Biochemist: A tyrosine sits on one of this site's helices, with a phenylalanine a turn away and a small sheet alongside. The protein is adaptor related protein complex 2 subunit mu 1, and we have a 64-residue minibinder for it.

The target sequence: MIGGLFIYNHKGEVLISRVYRDDIGRNAVDAFRVNVIHARQQVRSPVTNIARTSFFHVKRSNIWLAAVTKQNVNAAMVFEFLYKMCDVMAAYFGKISEENIKNNFVLIYELLDGEAGGLARQRA

The starting binder: PSEKEIRKAEIREQIAEAKRGKVATLEFIQNNEDYSEKEKAQQKRAIVKVANRILKSRYEKLAQ

Backbone model:
């Protein structure tokens, strides 16, 4: 089960924040920004472990989607969820961009709490 | 570059990302000391299936 899902802009500012477990706090959000988004060398691996916290991410243009957990998770479900989220968002409003995300918060939060979010909470 | 070429380049980047994700996740599963060998095998089969589905979808879009 993932602890949270965050969407960041190119500056590392959080556009979308959905926390599912109380073991995910500001430290995890900041760690991804510093160690992945602002890394001196490009981080190519979509799986990053920082201070006993695992980050699974995808990038679309200059937007980052990160699923964060301190628990064991089904990694396959996490990646399926991340790709599904991106596909559904792109189908609804086109390019995944900061502007389009800001204009569609209601849709995005419904996706995170709806069928796609349900998949991330359950076994395969 | 045309809009078609831009779209295809984006799809190719997503293919590369998914390939890296498949490899990195297999390594993550293998190196996880909390899983038994049976659980590792099950989890590895799951990520291969999901990643291959994602890749197939992208190759189909690229062919359009």
């Amino acid at each position: 089960m993932i602890g949270g899902l965050f969407i960041y802009n190119h500056k590392g500012e959080v556009l979308i924040s959905r926390v599912y477990r109380d073991d995910i706090g500001r430290n995890a959000v900041d760690a991804f920004r510093v160690n992945v988004i602002h890394a001196r060398q490009q981080v190519r691996s979509p799986v990053t472990n920082i201070a006993r916290t695992s980050f699974f991410h995808v990038k679309r243009s200059n937007i980052w989607l990160a699923a964060v957990t301190k628990q064991n998770v089904n990694a396959a479900m996490v990646f399926e969820f991340l790709y599904k989220m991106c596909d559904v968002m792109a189908a609804y409003f086109g390019k995944i961009s900061e502007e389009n995300i800001k204009n569609n918060f209601v849709l995005i939060y419904e996706l995170l709490d709806g069928e796609a979010g349900g998949l991330a909470r359950q076994r395969a | 570059p045309s809009e078609k070429e831009i779209r295809k380049a984006e799809i190719r980047e997503q293919i590369a990302e998914a390939k890296r994700g498949k490899v990195a996740t297999l390594e993550f599963i293998q190196n996880n000391e909390d899983y038994s060998e049976k659980e590792k095998a099950q989890q590895k089969r799951a990520i291969v299936k999901v990643a291959n589905r994602i890749l197939k979808s992208r190759y189909e879009k690229l062919a359009q």

How do they meet?

Structural biologist: All the structures and binding effects here are computed by a prediction model, not measured at the bench. The tyrosine is the target's Tyr83. The binder's first helix runs past it toward the sheet around target Phe56, a connecting loop meets target Asn72 and Val73, and the second helix follows the target from Asn74 to Asp87.

Biochemist: With the starting binder as the current lead, what do Gln14→Lys, Glu17→Pro and Arg20→Gln do?

Structural biologist: Gln14 rests against target Arg60, and Arg20 against target Arg44, hydrogen-bonding to its backbone. Glu17 touches target Val58, forms a salt bridge with Arg60, and hydrogen-bonds to Tyr83 and the Lys59 backbone. The mutant is predicted to be severely damaging, with no reliable placement on the target. Proline removes that polar network and could distort the helix, though the other mutations may contribute.

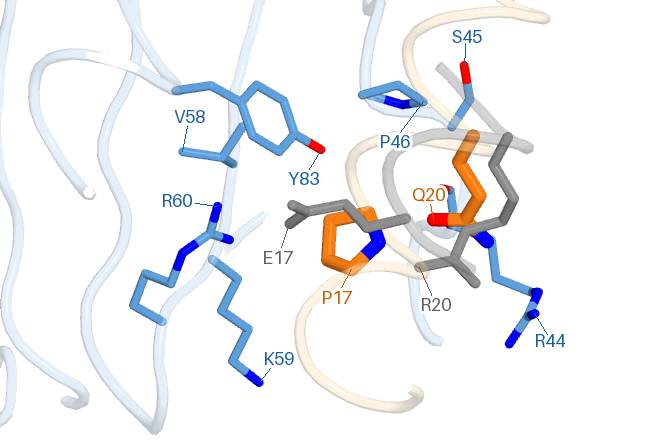
Glu17→Pro and Arg20→Gln overlaid on the earlier pose near target Arg44, Arg60 and Tyr83, with old side chains gray, new ones orange and target residues blue. In every panel, a dashed line is a polar contact in that particular model; a bond that most other predictions lack is treated as absent in the text.

Biochemist: What about Phe28→Met, Tyr35→Trp and Arg58→Leu?

Structural biologist: Phe28 lies on target Val47 and Phe56, Tyr35 hydrogen-bonds to the backbone of target Val73, and Arg58 pairs with target Asp87, close to the like-charged Arg60. The combination is predicted to be tolerated, without gain, so the lead stays. Met28 keeps the Phe56 contact, Trp35 only grazes the target, and Leu58 makes no lasting contact. The binder's Lys61 takes over the salt bridge to Asp87, which may compensate.

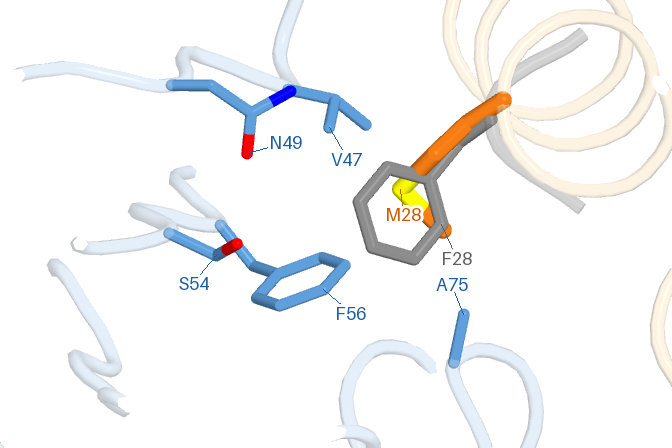
Phe28→Met beside target Val47 and Phe56.

Biochemist: And Gln43→His alone?

Structural biologist: Gln43, on the second helix, sits against target Asn74. Histidine makes a much poorer predicted binder that finds no dependable pose. Perhaps a rigid ring fits badly where a flexible amide lay.

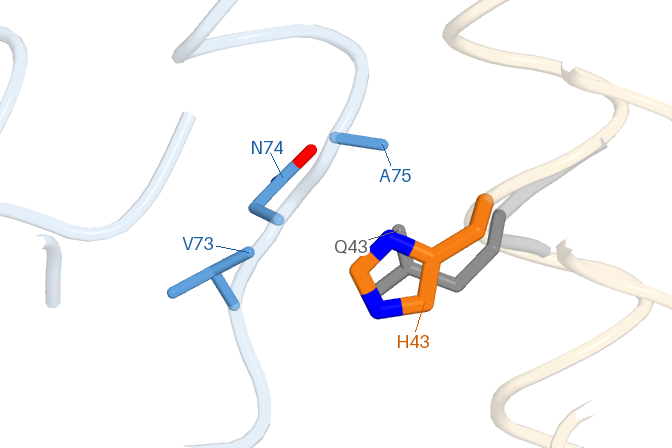
Gln43→His overlaid on the earlier pose near target Val73, Asn74 and Ala75.

Biochemist: How do Gln43→Gly, Arg58→Ile and Lys61→Val fare?

Structural biologist: Besides Gln43's contact with target Asn74, these involve Arg58's salt bridge to target Asp87, which Lys61 just brushes. The mutant underperforms badly in silico, and its position is uncertain. Both positive partners for Asp87 are gone, and glycine can weaken a helix, so either could be responsible.

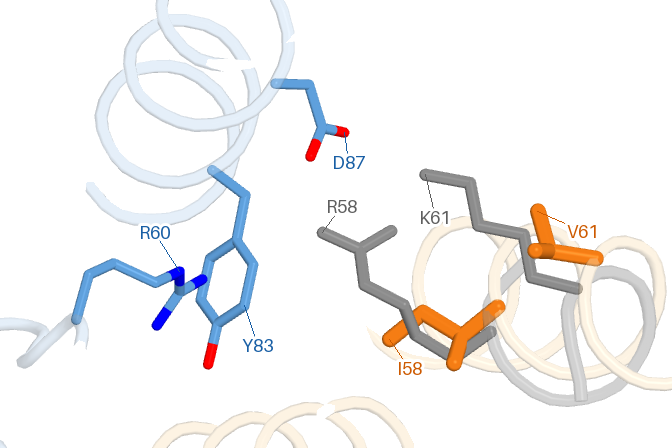
Arg58→Ile and Lys61→Val overlaid on the earlier pose near target Arg60, Tyr83 and Asp87.

Biochemist: What does Leu26→Lys do?

Structural biologist: Leu26, on the first helix, has no consistent contact with the target. The mutation is predicted to be advantageous, and this mutant becomes the current lead. Lys26 makes no lasting contact either, but the binder's Thr25 and Ile29 now meet target Ala75, and its Tyr35 lies against target Asn72. The effect seems indirect, and the contacts don't reveal its cause.

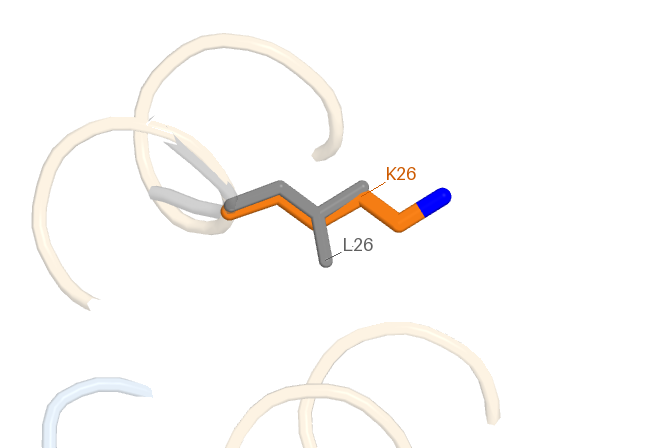
Leu26→Lys, with no target residue near enough to be drawn.

Biochemist: With Lys26 in place, what about Gln43→Arg?

Structural biologist: Here Gln43 touches target Asn74 and hydrogen-bonds to the backbone of target Ala75. Arginine is expected to hurt greatly, and no convincing complex emerges. A longer, charged side chain probably cannot reproduce the amide's fit.

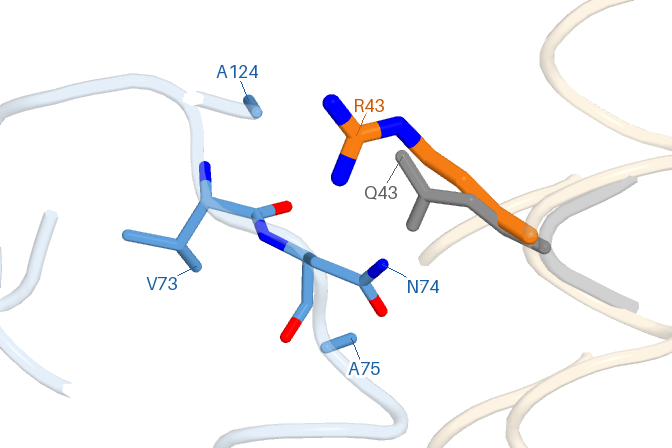
Gln43→Arg overlaid on the earlier pose near target Val73, Asn74 and Ala75.

Biochemist: Take Arg20→Ser, Thr25→Ile and Arg58→Leu together.

Structural biologist: Arg20 lies along target Arg44, positive beside positive, Thr25 touches target Ala75, and Arg58 pairs with target Asp87. In silico the mutant performs about as well as the current lead, which stays. Ser20 keeps the hydrogen bond to the Arg44 backbone, Ile25 reaches target Val47, Ala75 and Phe79, and the binder's Lys61 again replaces Arg58 at Asp87. Binder residues Ile29 and Asp34 lose their contacts, possibly offsetting the added hydrophobic packing.

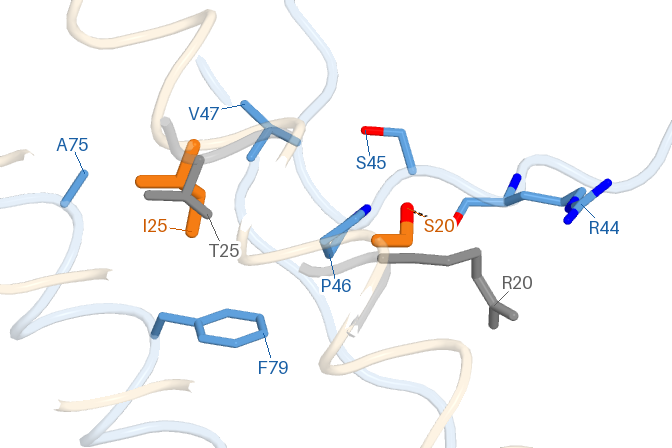
Thr25→Ile and Arg20→Ser with target Arg44, Val47, Ala75 and Phe79.

Biochemist: And Ala18→Lys, Ala46→Leu and Arg58→Leu?

Structural biologist: Ala18 nestles against target Tyr83, with a hydrogen bond through its own backbone. Ala46 skims target Ala76, and Arg58 has its Asp87 salt bridge. This is a far poorer predicted binder, with no trustworthy pose. Since Leu58 was tolerated in other combinations, I suspect crowding where one or both alanines were.

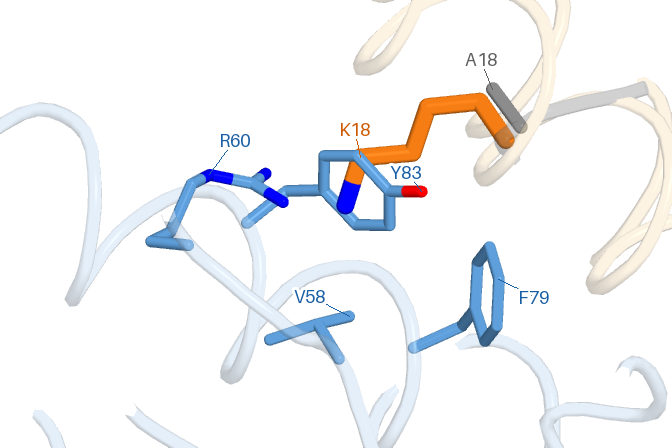
Ala18→Lys overlaid on the earlier pose near target Val58, Arg60, Phe79 and Tyr83.

Biochemist: What happens with Glu17→Tyr?

Structural biologist: Glu17 links the target's Val58, Lys59, Arg60 and Tyr83. Replacing it is predicted to be highly damaging. Tyr17 instead touches target Pro46 and hydrogen-bonds to target His57. The binder's Thr25 gains target Phe79, but its Ala18 leaves Tyr83 and its Ala24 leaves Pro46. The new contacts apparently cannot replace the carboxylate's network.

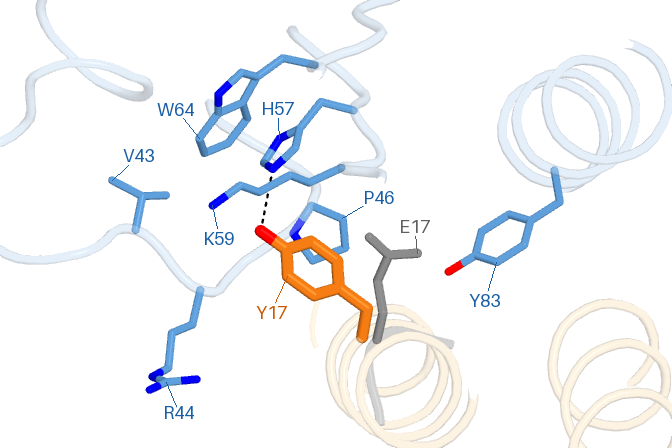
Glu17→Tyr among target Pro46, His57, Lys59 and Tyr83.

Biochemist: And Glu17→Lys?

Structural biologist: The same glutamate is at stake, including its salt bridge to target Arg60. Lysine underperforms by a wide margin in silico and leaves the pose unresolved. It would set a positive charge beside Arg60, and like proline and tyrosine it lacks the acidic group this spot seems to need.

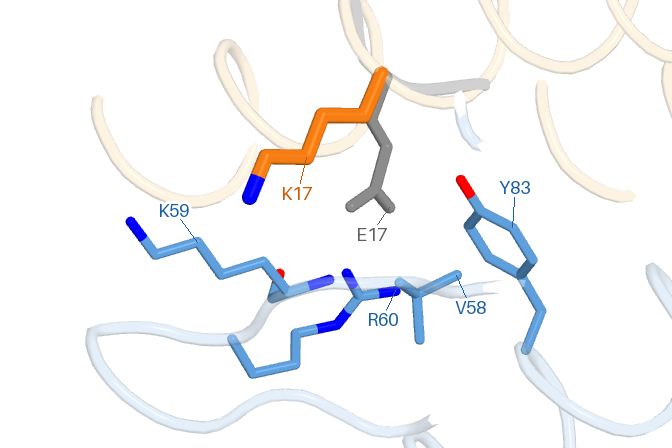
Glu17→Lys overlaid on the earlier pose near target Lys59, Arg60 and Tyr83.

Biochemist: What about Phe28→Ser, Asn32→Leu and Ile54→Val?

Structural biologist: Phe28 covers target Val47, Ser54, Phe56 and Ala75. Asn32 grazes target Asn72, and Ile54 rests on target Phe79 and Tyr83. Together the mutations are expected to hurt severely, with no reliable docking. Shrinking two hydrophobic side chains probably removes too much packing, but I can't apportion the blame.

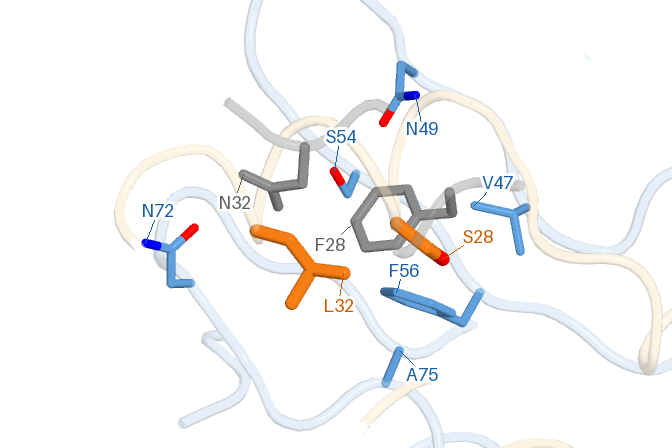
Phe28→Ser and Asn32→Leu overlaid on the earlier pose near target Val47, Phe56 and Asn72.

Biochemist: How about Arg20→Trp, Asp34→His and Val50→His?

Structural biologist: Arg20 adjoins target Arg44, Asp34 touches target Asn72, and Val50 touches target Glu80. This mutant outperforms the current lead in silico and replaces it. Trp20 spreads along the target loop from Val43 to Pro46, His34 stays on Asn72, and His50 reaches Phe79, Glu80 and Tyr83. The binder's Asn32 gains a hydrogen bond to Asn72, while its Ala18 and Ala24 lose their contacts. Broader packing and relief of charge repulsion are both plausible, but no single mutation can take the credit.

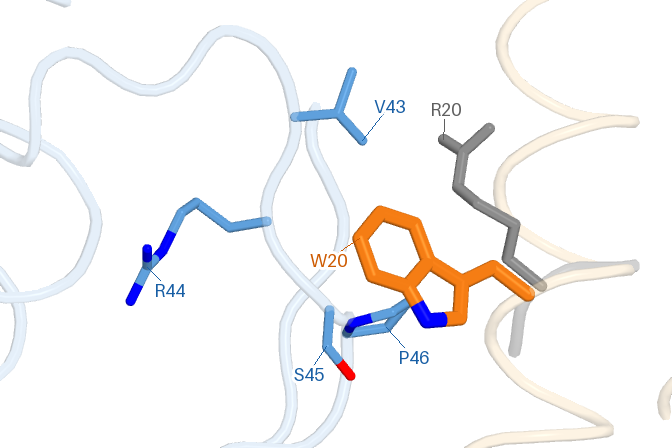
Arg20→Trp along target Val43, Arg44, Ser45 and Pro46.

Biochemist: From that lead, what does Trp20→Ser do?

Structural biologist: It removes the ring lying along target Val43 to Pro46. That is predicted to be tolerated, with little difference either way, and the lead keeps Trp20. Ser20 hardly reaches target Arg44. The binder's Ala24 and Thr25 pick up target Ser45 and Val47 respectively, while its Asn32 loses the hydrogen bond. So the large ring appears dispensable, and the earlier gain may owe more to the histidines or to removing arginine.

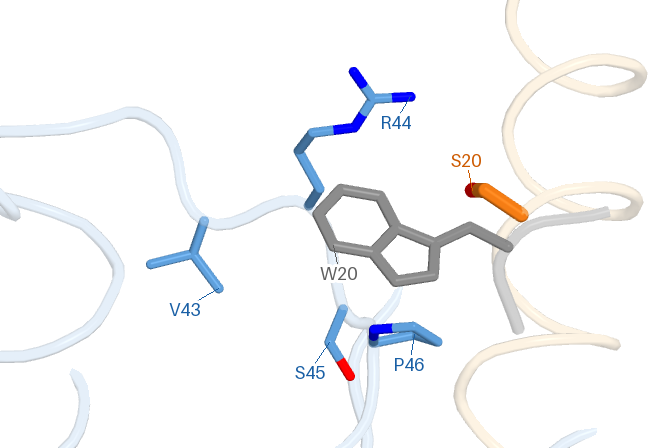
Trp20→Ser beside target Val43, Arg44, Ser45 and Pro46.

Biochemist: And Phe28→Met, Gln43→Arg and His50→Val?

Structural biologist: In this lead Phe28 covers target Val47, Asn49, Ser54 and Phe56, Gln43 lightly brushes target Val73 to Ala75, and His50 spans target Phe79, Glu80 and Tyr83. The result is a much poorer predicted binder, and its pose shifts. Met28 retains only Phe56, Val50 only Glu80, Arg43 scarcely makes contact, and the binder's Trp20 loses most of its loop contacts. Arg43 is a suspect, given its earlier result, though thinner packing could also matter.

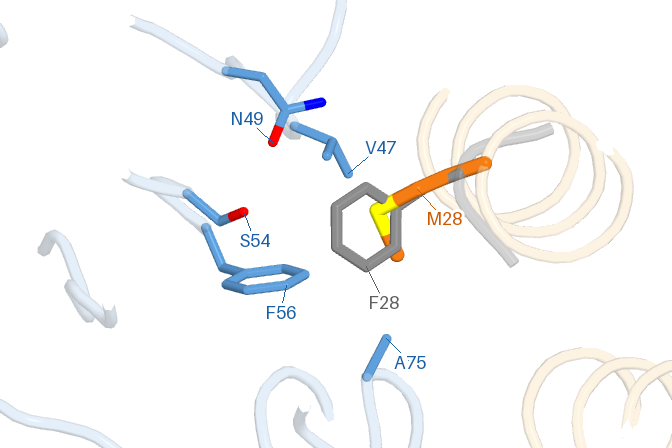
Phe28→Met with target Val47, Asn49, Ser54 and Phe56.

Biochemist: What does Gln43→Arg do by itself in this lead?

Structural biologist: Gln43 has only those glancing contacts around target Asn74. The mutation is predicted to be very damaging, leaving no credible pose, so it could suffice to explain the previous result. Such light contacts don't account for that sensitivity, although arginine, histidine and glycine all depart from glutamine's size or shape.

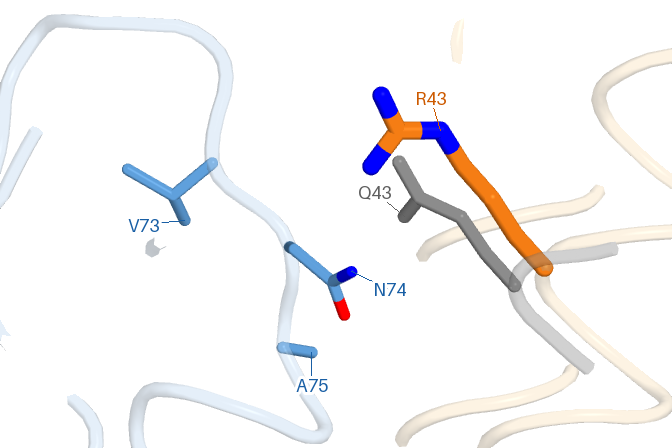
Gln43→Arg overlaid on the earlier pose beside target Val73, Asn74 and Ala75.

Biochemist: And Arg58→Tyr?

Structural biologist: Arg58 still pairs with target Asp87, near target Arg60. Tyrosine is expected to hurt substantially. It hydrogen-bonds to Arg60 and lies against target Tyr83, but the salt bridge is gone. Unlike in the tolerated leucine mutants, the binder's Lys61 doesn't step in, which suggests Asp87 needs a positive partner.

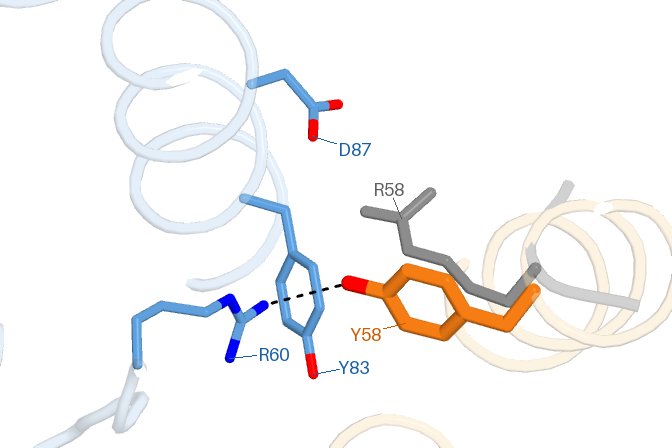
Arg58→Tyr among target Arg60, Tyr83 and Asp87.

Biochemist: Which design comes out best overall?

Structural biologist: The one carrying Leu26→Lys, Arg20→Trp, Asp34→His and Val50→His. It is a better predicted binder than the start, with a confidently modelled interface.

Its sequence: PSEKEIRKAEIREQIAEAKWGKVATKEFIQNNEHYSEKEKAQQKRAIVKHANRILKSRYEKLAQ

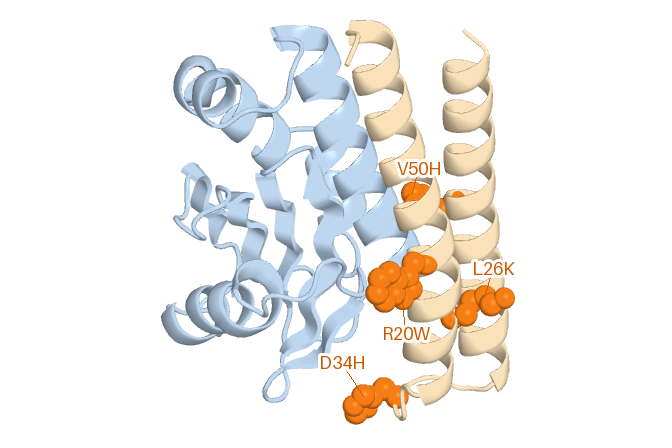
The whole final complex, with the target pale blue, the binder pale orange and side chains that differ from the start as orange spheres.

Biochemist: So what does this target want from a binder?

Structural biologist: The predictions favor glutamate at binder position 17, facing target Arg60 and Tyr83, glutamine at 43 beside target Asn74, and a positive side chain at 58 or 61 for target Asp87. They favor hydrophobic bulk at 28 over target Phe56, where phenylalanine covers more than methionine, and probably at 54 against Tyr83. Lysine is preferred to leucine at 26, away from the interface. Histidines at 34 and 50 belong to the best combination, though neither is isolated, while position 20 accepts tryptophan or serine.

The predictions argue against replacing Glu17 or Gln43, leaving target Asp87 unpaired and, less certainly, enlarging the binder's Ala18 and Ala46 or shrinking its Phe28 and Ile54.